Scientist: The target is ribosomal processing cysteine protease Prp: MIAVSVRKDKITVSGHAGYAEAGKDIVCAGVTALTMSLVKSLNDLTDDKIEYEISPGRVDIHCGNLSEAGMLLVDSFFIGICLFAEEYPGHVRIE

The starting minibinder is: SSSSLSSSEKKQLLVAALQNALEDFDAMFDVAEKNNVKTEEEKKKLKEIKESFKKQLKALASSNGDPKKAHKNALKDLIKALAELIS

Co-folded model of the target and the binder:
């Protein structure tokens, strides 16, 4: 199960979807793609200062004091996560 | 440069974010394709899905409706289409 938490100053993505074997798990790959796409978009499309940390089975994004553009990009990420949770119930949950 | 975003600026941001997501999903599909033998028919369907999504992005950029709702619908269609192709 992947758990996604979106707080005002921190986004956390942790766990494993358990949908398929490693390397073939499209749910894990899709959530990872959305997470890294968010980091890329914040860096490319805003002047917001963010830090992120990657550890085994966990990504933390420190995103306090986002601009309006940054908050819109986080909303885009959250919409994508909600869609994964709807399509793959039991593999992705929102905390 | 700290003023509120216009509706046009919000649309441009959402289009750019969707383009980044498409690139990352395309990379994800390339990895899945390597691990799961795919037919020429499935590869053709992927091209059609990508072209349909690009048309949705163009429509979003010119839309008069709620840009967040249009964004959600476009992403939903992409995720569902990719999931059906891979499953």
């Amino acid at each position: 199960m992947i758990a996604v938490s979106v707080r005002k100053d921190k986004i956390t993505v942790s766990g494993h979807a358990g949908y398929a074997e490693a390397g073939k798990d499209i749910v894990c790959a899709g959530v990872t793609a959305l997470t890294m796409s968010l980091v890329k978009s914040l860096n490319d499309l805003t002047d917001d200062k963010i830090e992120y940390e990657i550890s085994p089975g966990r990504v933390d994004i420190h995103c306090g004091n986002l601009s309006e553009a940054g908050m819109l990009l986080v909303d885009s990420f959250f919409i994508g996560i909600c869609l994964f949770a709807e399509e793959y119930p039991g593999h992705v949950r929102i905390e | 440069s700290s003023s509120s975003l216009s509706s046009s600026e919000k649309k441009q941001l959402l289009v750019a974010a969707l383009q980044n997501a498409l690139e990352d999903f395309d990379a994800m599909f390339d990895v899945a394709e390597k691990n799961n033998v795919k037919t020429e028919e499935e590869k053709k369907k992927l091209k059609e899905i990508k072209e349909s999504f690009k048309k949705q992005l163009k429509a979003l950029a010119s839309s008069n409706g709620d840009p967040k709702k249009a964004h959600k619908n476009a992403l939903k269609d992409l995720i569902k289409a990719l999931a059906e192709l891979i499953s």

Colleague: Every structure and binding outcome here comes from a model, with nothing measured at the bench.

Scientist: How would L13A+L75E change the binder's engagement with the target?

Colleague: It is predicted to weaken engagement sharply. Binder Leu13 normally rests on the target's Leu45, Ala69 and Leu72, and binder Leu75 on its Leu83. The variant has no reliable pose, so its contacts are unknown. Shrinking one hydrophobic anchor and charging another probably costs too much. The starting design remains our template.

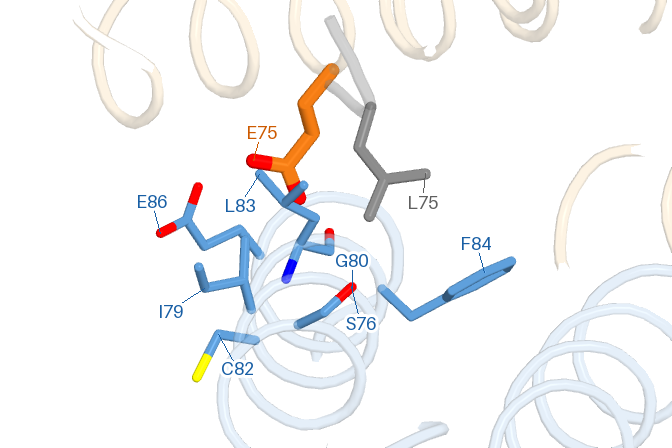
L75E near target Ile79, Leu83 and Phe84, with the variant overlaid on the earlier pose, old side chain gray, new orange and target residues blue. In every panel, a dashed line is a polar contact in that particular model; only those that persist from model to model count as bonds in the text.

Scientist: After L13A+A16G, does the binder bind more or less avidly?

Colleague: Less avidly, the model suggests. Binder Ala13 only grazes the target's leucine patch, and Gly16 loses alanine's packing against target Leu45. Both remove nonpolar surface, and glycine may loosen the helix, but their effects can't be separated.

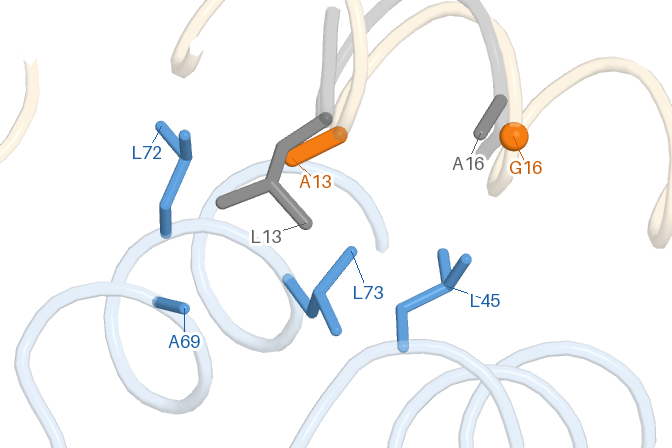
L13A+A16G beside target Leu45, Ala69, Leu72 and Leu73.

Scientist: What would you anticipate from D24Y+K72I?

Colleague: Essentially no change in predicted binding. Binder Tyr24 extends beyond target Ala33 to Met36, Ser37 and Lys40. However, binder Ile72 keeps only target Ile79, where lysine also reached Leu83, and binder Glu23 loses its salt bridge to target Lys40. Gains and losses may cancel.

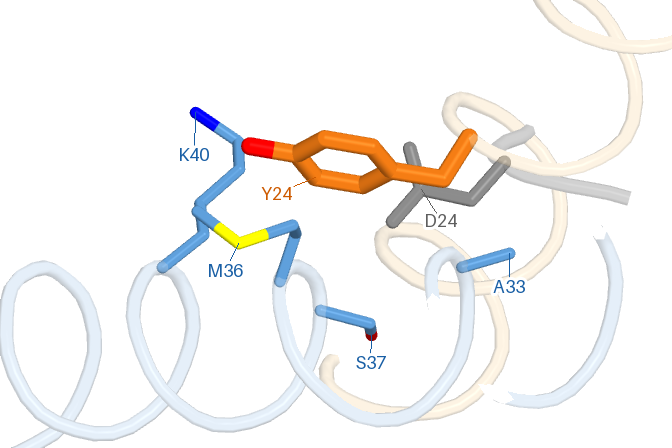
D24Y beside target Ala33, Met36, Ser37 and Lys40.

Scientist: True or false: A32V would outperform the template.

Colleague: True, as predicted. Ala32, in the binder's first helix, has no lasting target contact, whereas valine reaches target Ile26. The extra methyl groups probably fill a hydrophobic gap. This becomes the template.

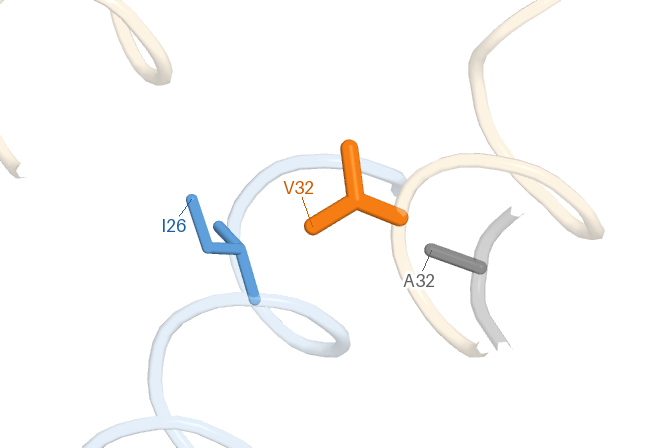
A32V beside target Ile26.

Scientist: Would A21V bind better or worse than the template?

Colleague: Neither; predicted binding is about the same. Binder Ala21 just brushes target Ser37, and valine settles against Leu34. Meanwhile binder Leu82 loses target Ile26, perhaps offsetting that gain. The swap isn't kept in this round.

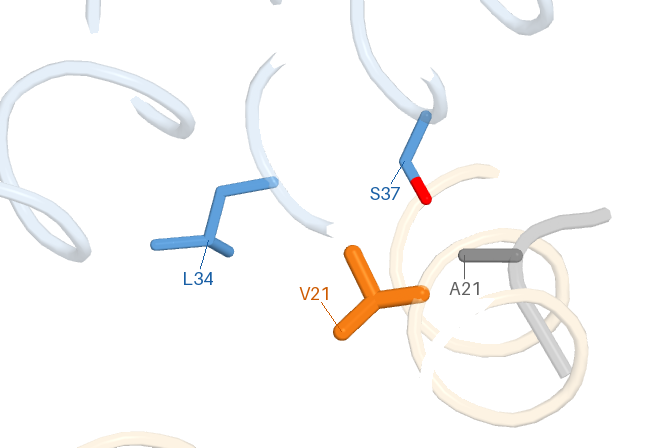
A21V beside target Leu34 and Ser37.

Scientist: Is M28E predicted to strengthen or weaken binding?

Colleague: To weaken it. Binder Met28 lies over target Ala29 and Gly30, while glutamate shifts to Ala29, Thr32 and Ala33. None can balance its charge, so methionine likely suits this surface better. We keep Met28.

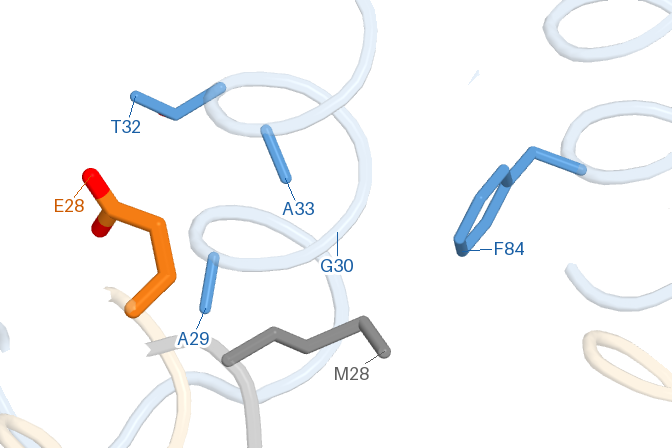
M28E beside target Ala29, Gly30, Thr32 and Ala33.

Scientist: What would K76S+L82Q do to engagement?

Colleague: It weakens it greatly in the model. Both swaps sit in the binder's third helix. Ser76 still meets target Leu83, as lysine did, but Gln82 trades leucine's packing on target Ile26 for a hydrogen bond to its backbone. Lost hydrophobic contact is a plausible cause, though neither swap is isolated.

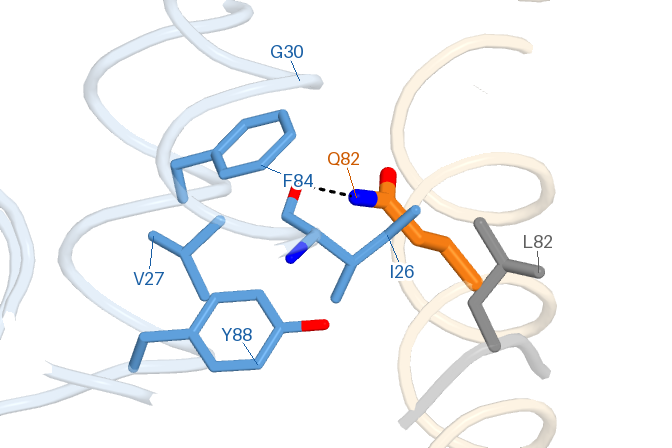
L82Q near target Ile26, Val27 and Phe84.

Scientist: Does L13F make the binder more or less avid?

Colleague: Less avid, by prediction. Binder Phe13 touches the same target residues as leucine: Leu45, Ala69, Leu72 and Leu73. Elsewhere, binder Lys68 slips off target Leu72. The contacts explain little, but a rigid ring may fit this patch less comfortably.

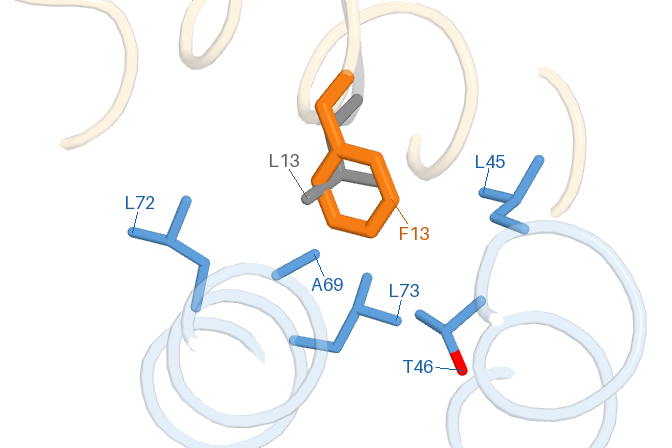
L13F among target Leu45, Ala69, Leu72 and Leu73.

Scientist: If you tried N35T+L75S, what would you expect?

Colleague: A steep predicted decline. Binder Asn35 leans on target Asp25, and threonine finds no stable partner. Binder Leu75 only skims target Gly80 and Leu83 in this template, and serine skims just Leu83. Binder Val32 also loses target Ile26. Leu75 might support the interface's shape, but either swap could be responsible.

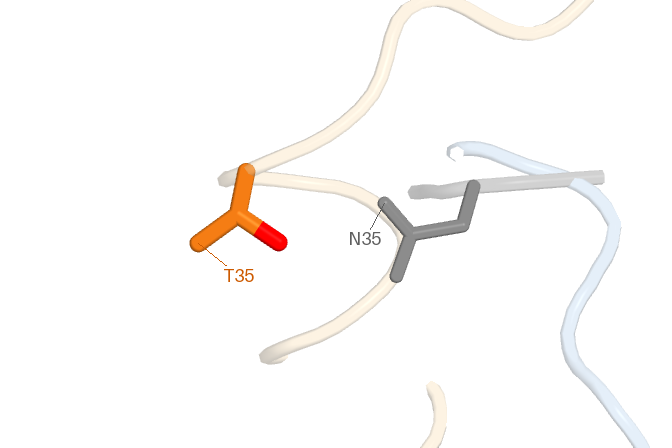
N35T, with the old binder overlaid on the new pose and no target residue near enough to draw.

Scientist: True or false: H71F would beat the template.

Colleague: True, according to the model. Binder His71 packs against target Ser76 and hydrogen-bonds to it; phenylalanine keeps only the packing. Contacts alone don't explain the gain, though a nonpolar ring may be cheaper to bury. Phe71 joins the template.

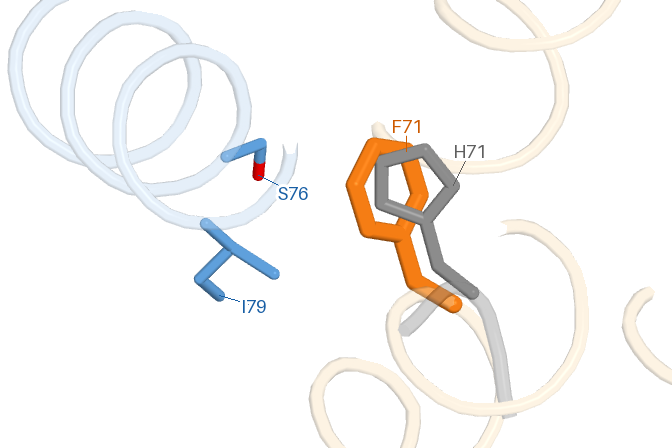
H71F beside target Ser76 and Ile79.

Scientist: Would D24A bind better or worse?

Colleague: About the same, computationally. Binder Ala24 retains aspartate's packing on target Ala33 and Ser37 but drops the hydrogen bond to Ser37's backbone. Elsewhere, one salt bridge forms and another breaks. That hydrogen bond seems dispensable, and the template stands.

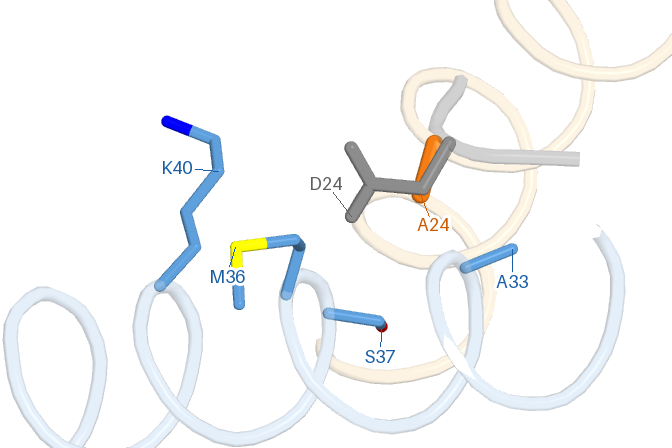
D24A beside target Ala33 and Ser37.

Scientist: Should A21V+K76G strengthen or weaken binding?

Colleague: It is predicted to strengthen it. Binder Val21 adds packing on target Leu34, while Gly76 largely gives up lysine's contact with target Leu83. Binder Phe25 gains target Gly30 and Phe84, suggesting the binder settles differently. A21V alone made no difference on an earlier template, so glycine or the combination may matter. Both are carried forward.

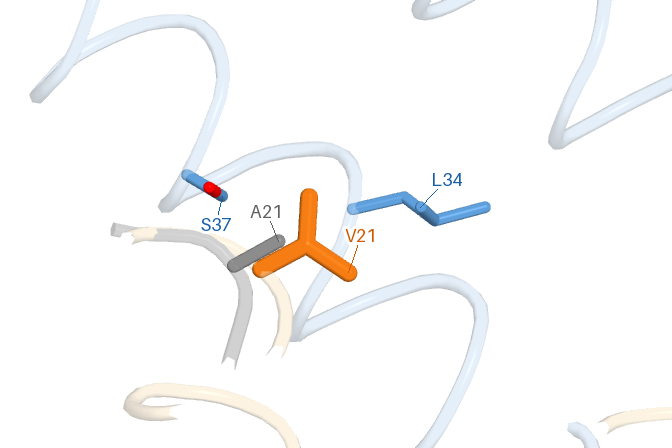
A21V beside target Leu34 and Ser37.

Scientist: How would K10I affect engagement?

Colleague: It leaves predicted engagement unchanged. Either side chain at binder position 10 lies against target Leu72, so lysine's hydrocarbon stem probably already does the job. Lys10 stays.

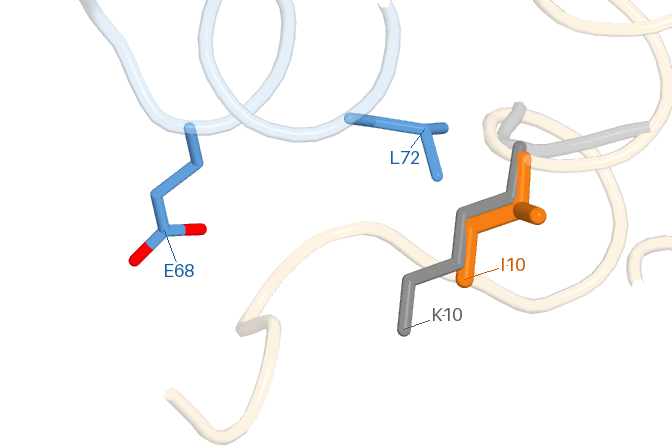
K10I beside target Glu68 and Leu72.

Scientist: With S4P, is binding more or less avid?

Colleague: Apparently neither; modelled binding looks unchanged. Position 4 sits in the binder's opening loop, where serine and proline alike hardly reach target Glu68. It seems too peripheral to matter, so we keep serine.

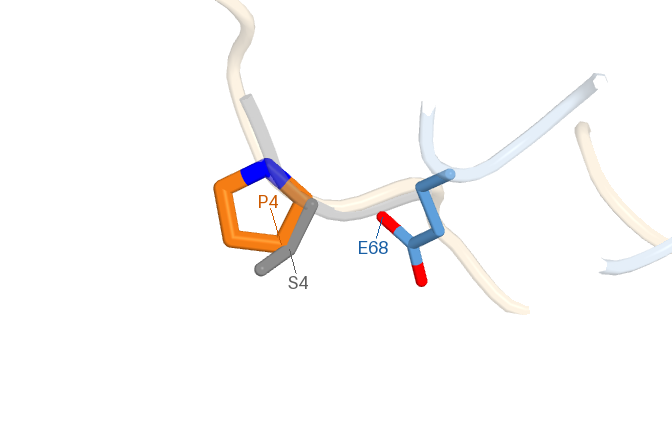
S4P near target Glu68.

Scientist: What outcome would you anticipate for D24I?

Colleague: A large predicted decline. Binder Ile24 spreads over target Ala33, Met36, Ser37 and Lys40, but loses aspartate's hydrogen bond to Ser37 and salt bridge to Lys40. Binder Phe25, Met28 and Val31 also shed contacts. Since alanine and tyrosine, the latter in a pair, were tolerated, neither lost charge nor size alone explains it. Isoleucine's branching near the backbone may disturb the fit.

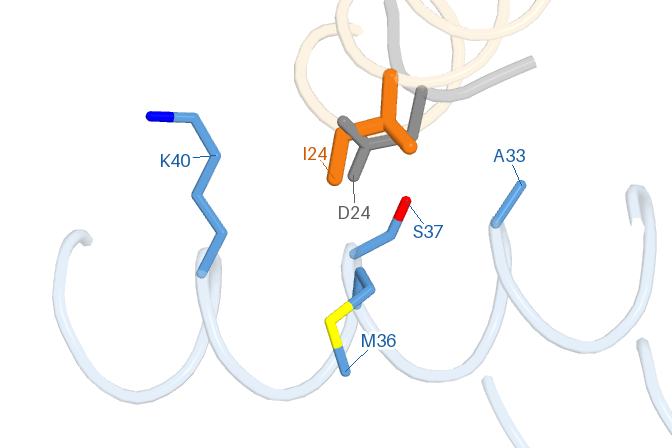
D24I beside target Ala33, Met36, Ser37 and Lys40.

Scientist: True or false: A17H+K72R would outperform the template.

Colleague: True, the prediction says. Binder Ala17 scarcely reaches the target, whereas histidine nestles against its Ser37, Ser41 and Leu73 and hydrogen-bonds to Ser41. Binder Arg72 preserves lysine's packing on target Ile79 and Leu83 and adds a salt bridge to Glu86. Either could drive the gain, and both enter the template.

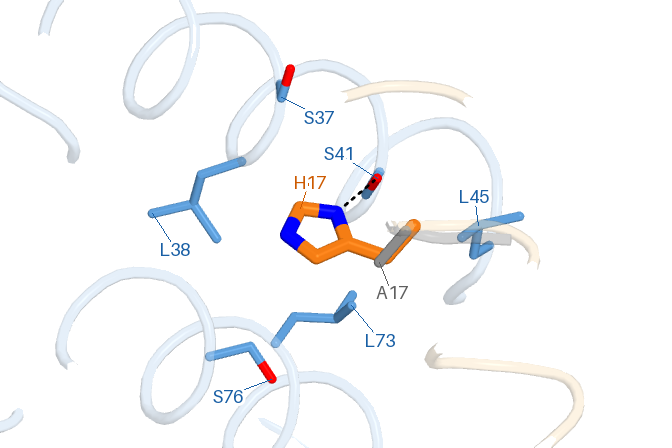
A17H among target Ser37, Ser41 and Leu73.

Scientist: On this template, would D24I bind better or worse?

Colleague: Worse, as modelled. Binder Asp24 now hydrogen-bonds to both the backbone and side chain of target Ser37. Isoleucine replaces that with broader packing, while binder Phe25 and Met28 lose target Gly30. Again, its shape may unsettle its neighbors.

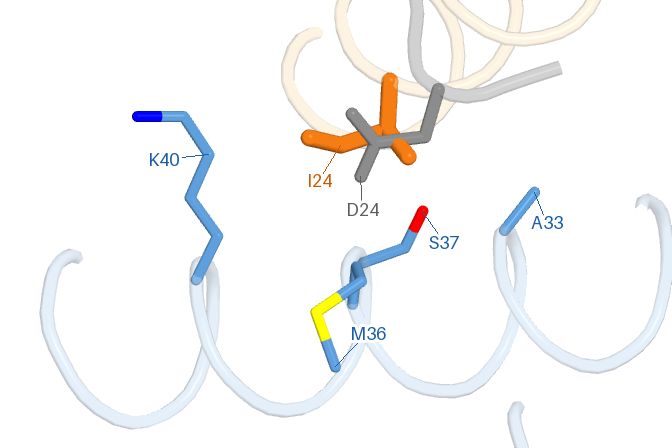
D24I next to target Ala33, Met36, Ser37 and Lys40.

Scientist: Which design comes out best overall?

Colleague: The one carrying A17H+A21V+A32V+H71F+K72R+K76G, predicted to bind far better than the start, with a confidently modelled interface. Its sequence is: SSSSLSSSEKKQLLVAHLQNVLEDFDAMFDVVEKNNVKTEEEKKKLKEIKESFKKQLKALASSNGDPKKAFRNALGDLIKALAELIS

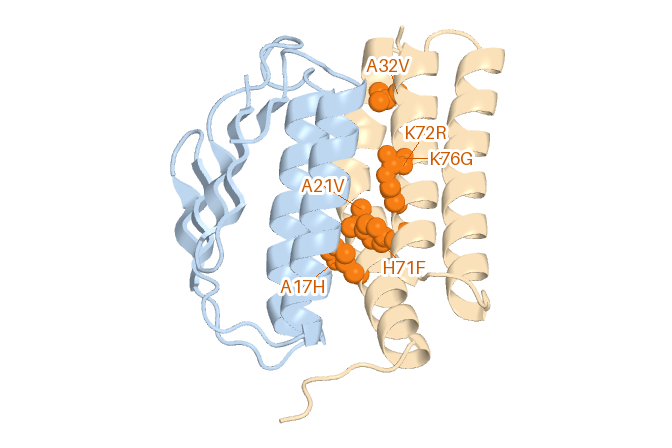
The whole final complex, with the target pale blue, the binder pale orange and side chains that differ from the start as orange spheres.

Scientist: So what does this target want from a binder?

Colleague: The predictions favor well-fitted hydrophobic side chains on two helices. On the first, Leu13 covers the target's Leu45, Leu72 and Leu73, Val21 and Phe25 meet its Leu34, Met28 lies over its Ala29 and Gly30, and Val32 reaches its Ile26. On the third, Phe71, Leu75 and Ile79 line the target helix running from Ser76 to Phe84.

Polar groups are favored where they have partners: binder His17 and Asn20 with target Ser41, Asp24 with target Ser37, and Glu23, Lys68 and Arg72 with target Lys40, Asp75 and Glu86 respectively. Support for His17, Val21, Arg72 and Gly76 comes only from paired swaps.

The predictions argue against phenylalanine at binder position 13, isoleucine at 24 and glutamate at 28. More tentatively, from paired swaps, they disfavor shrinking Leu13 or making Leu75 or Leu82 polar.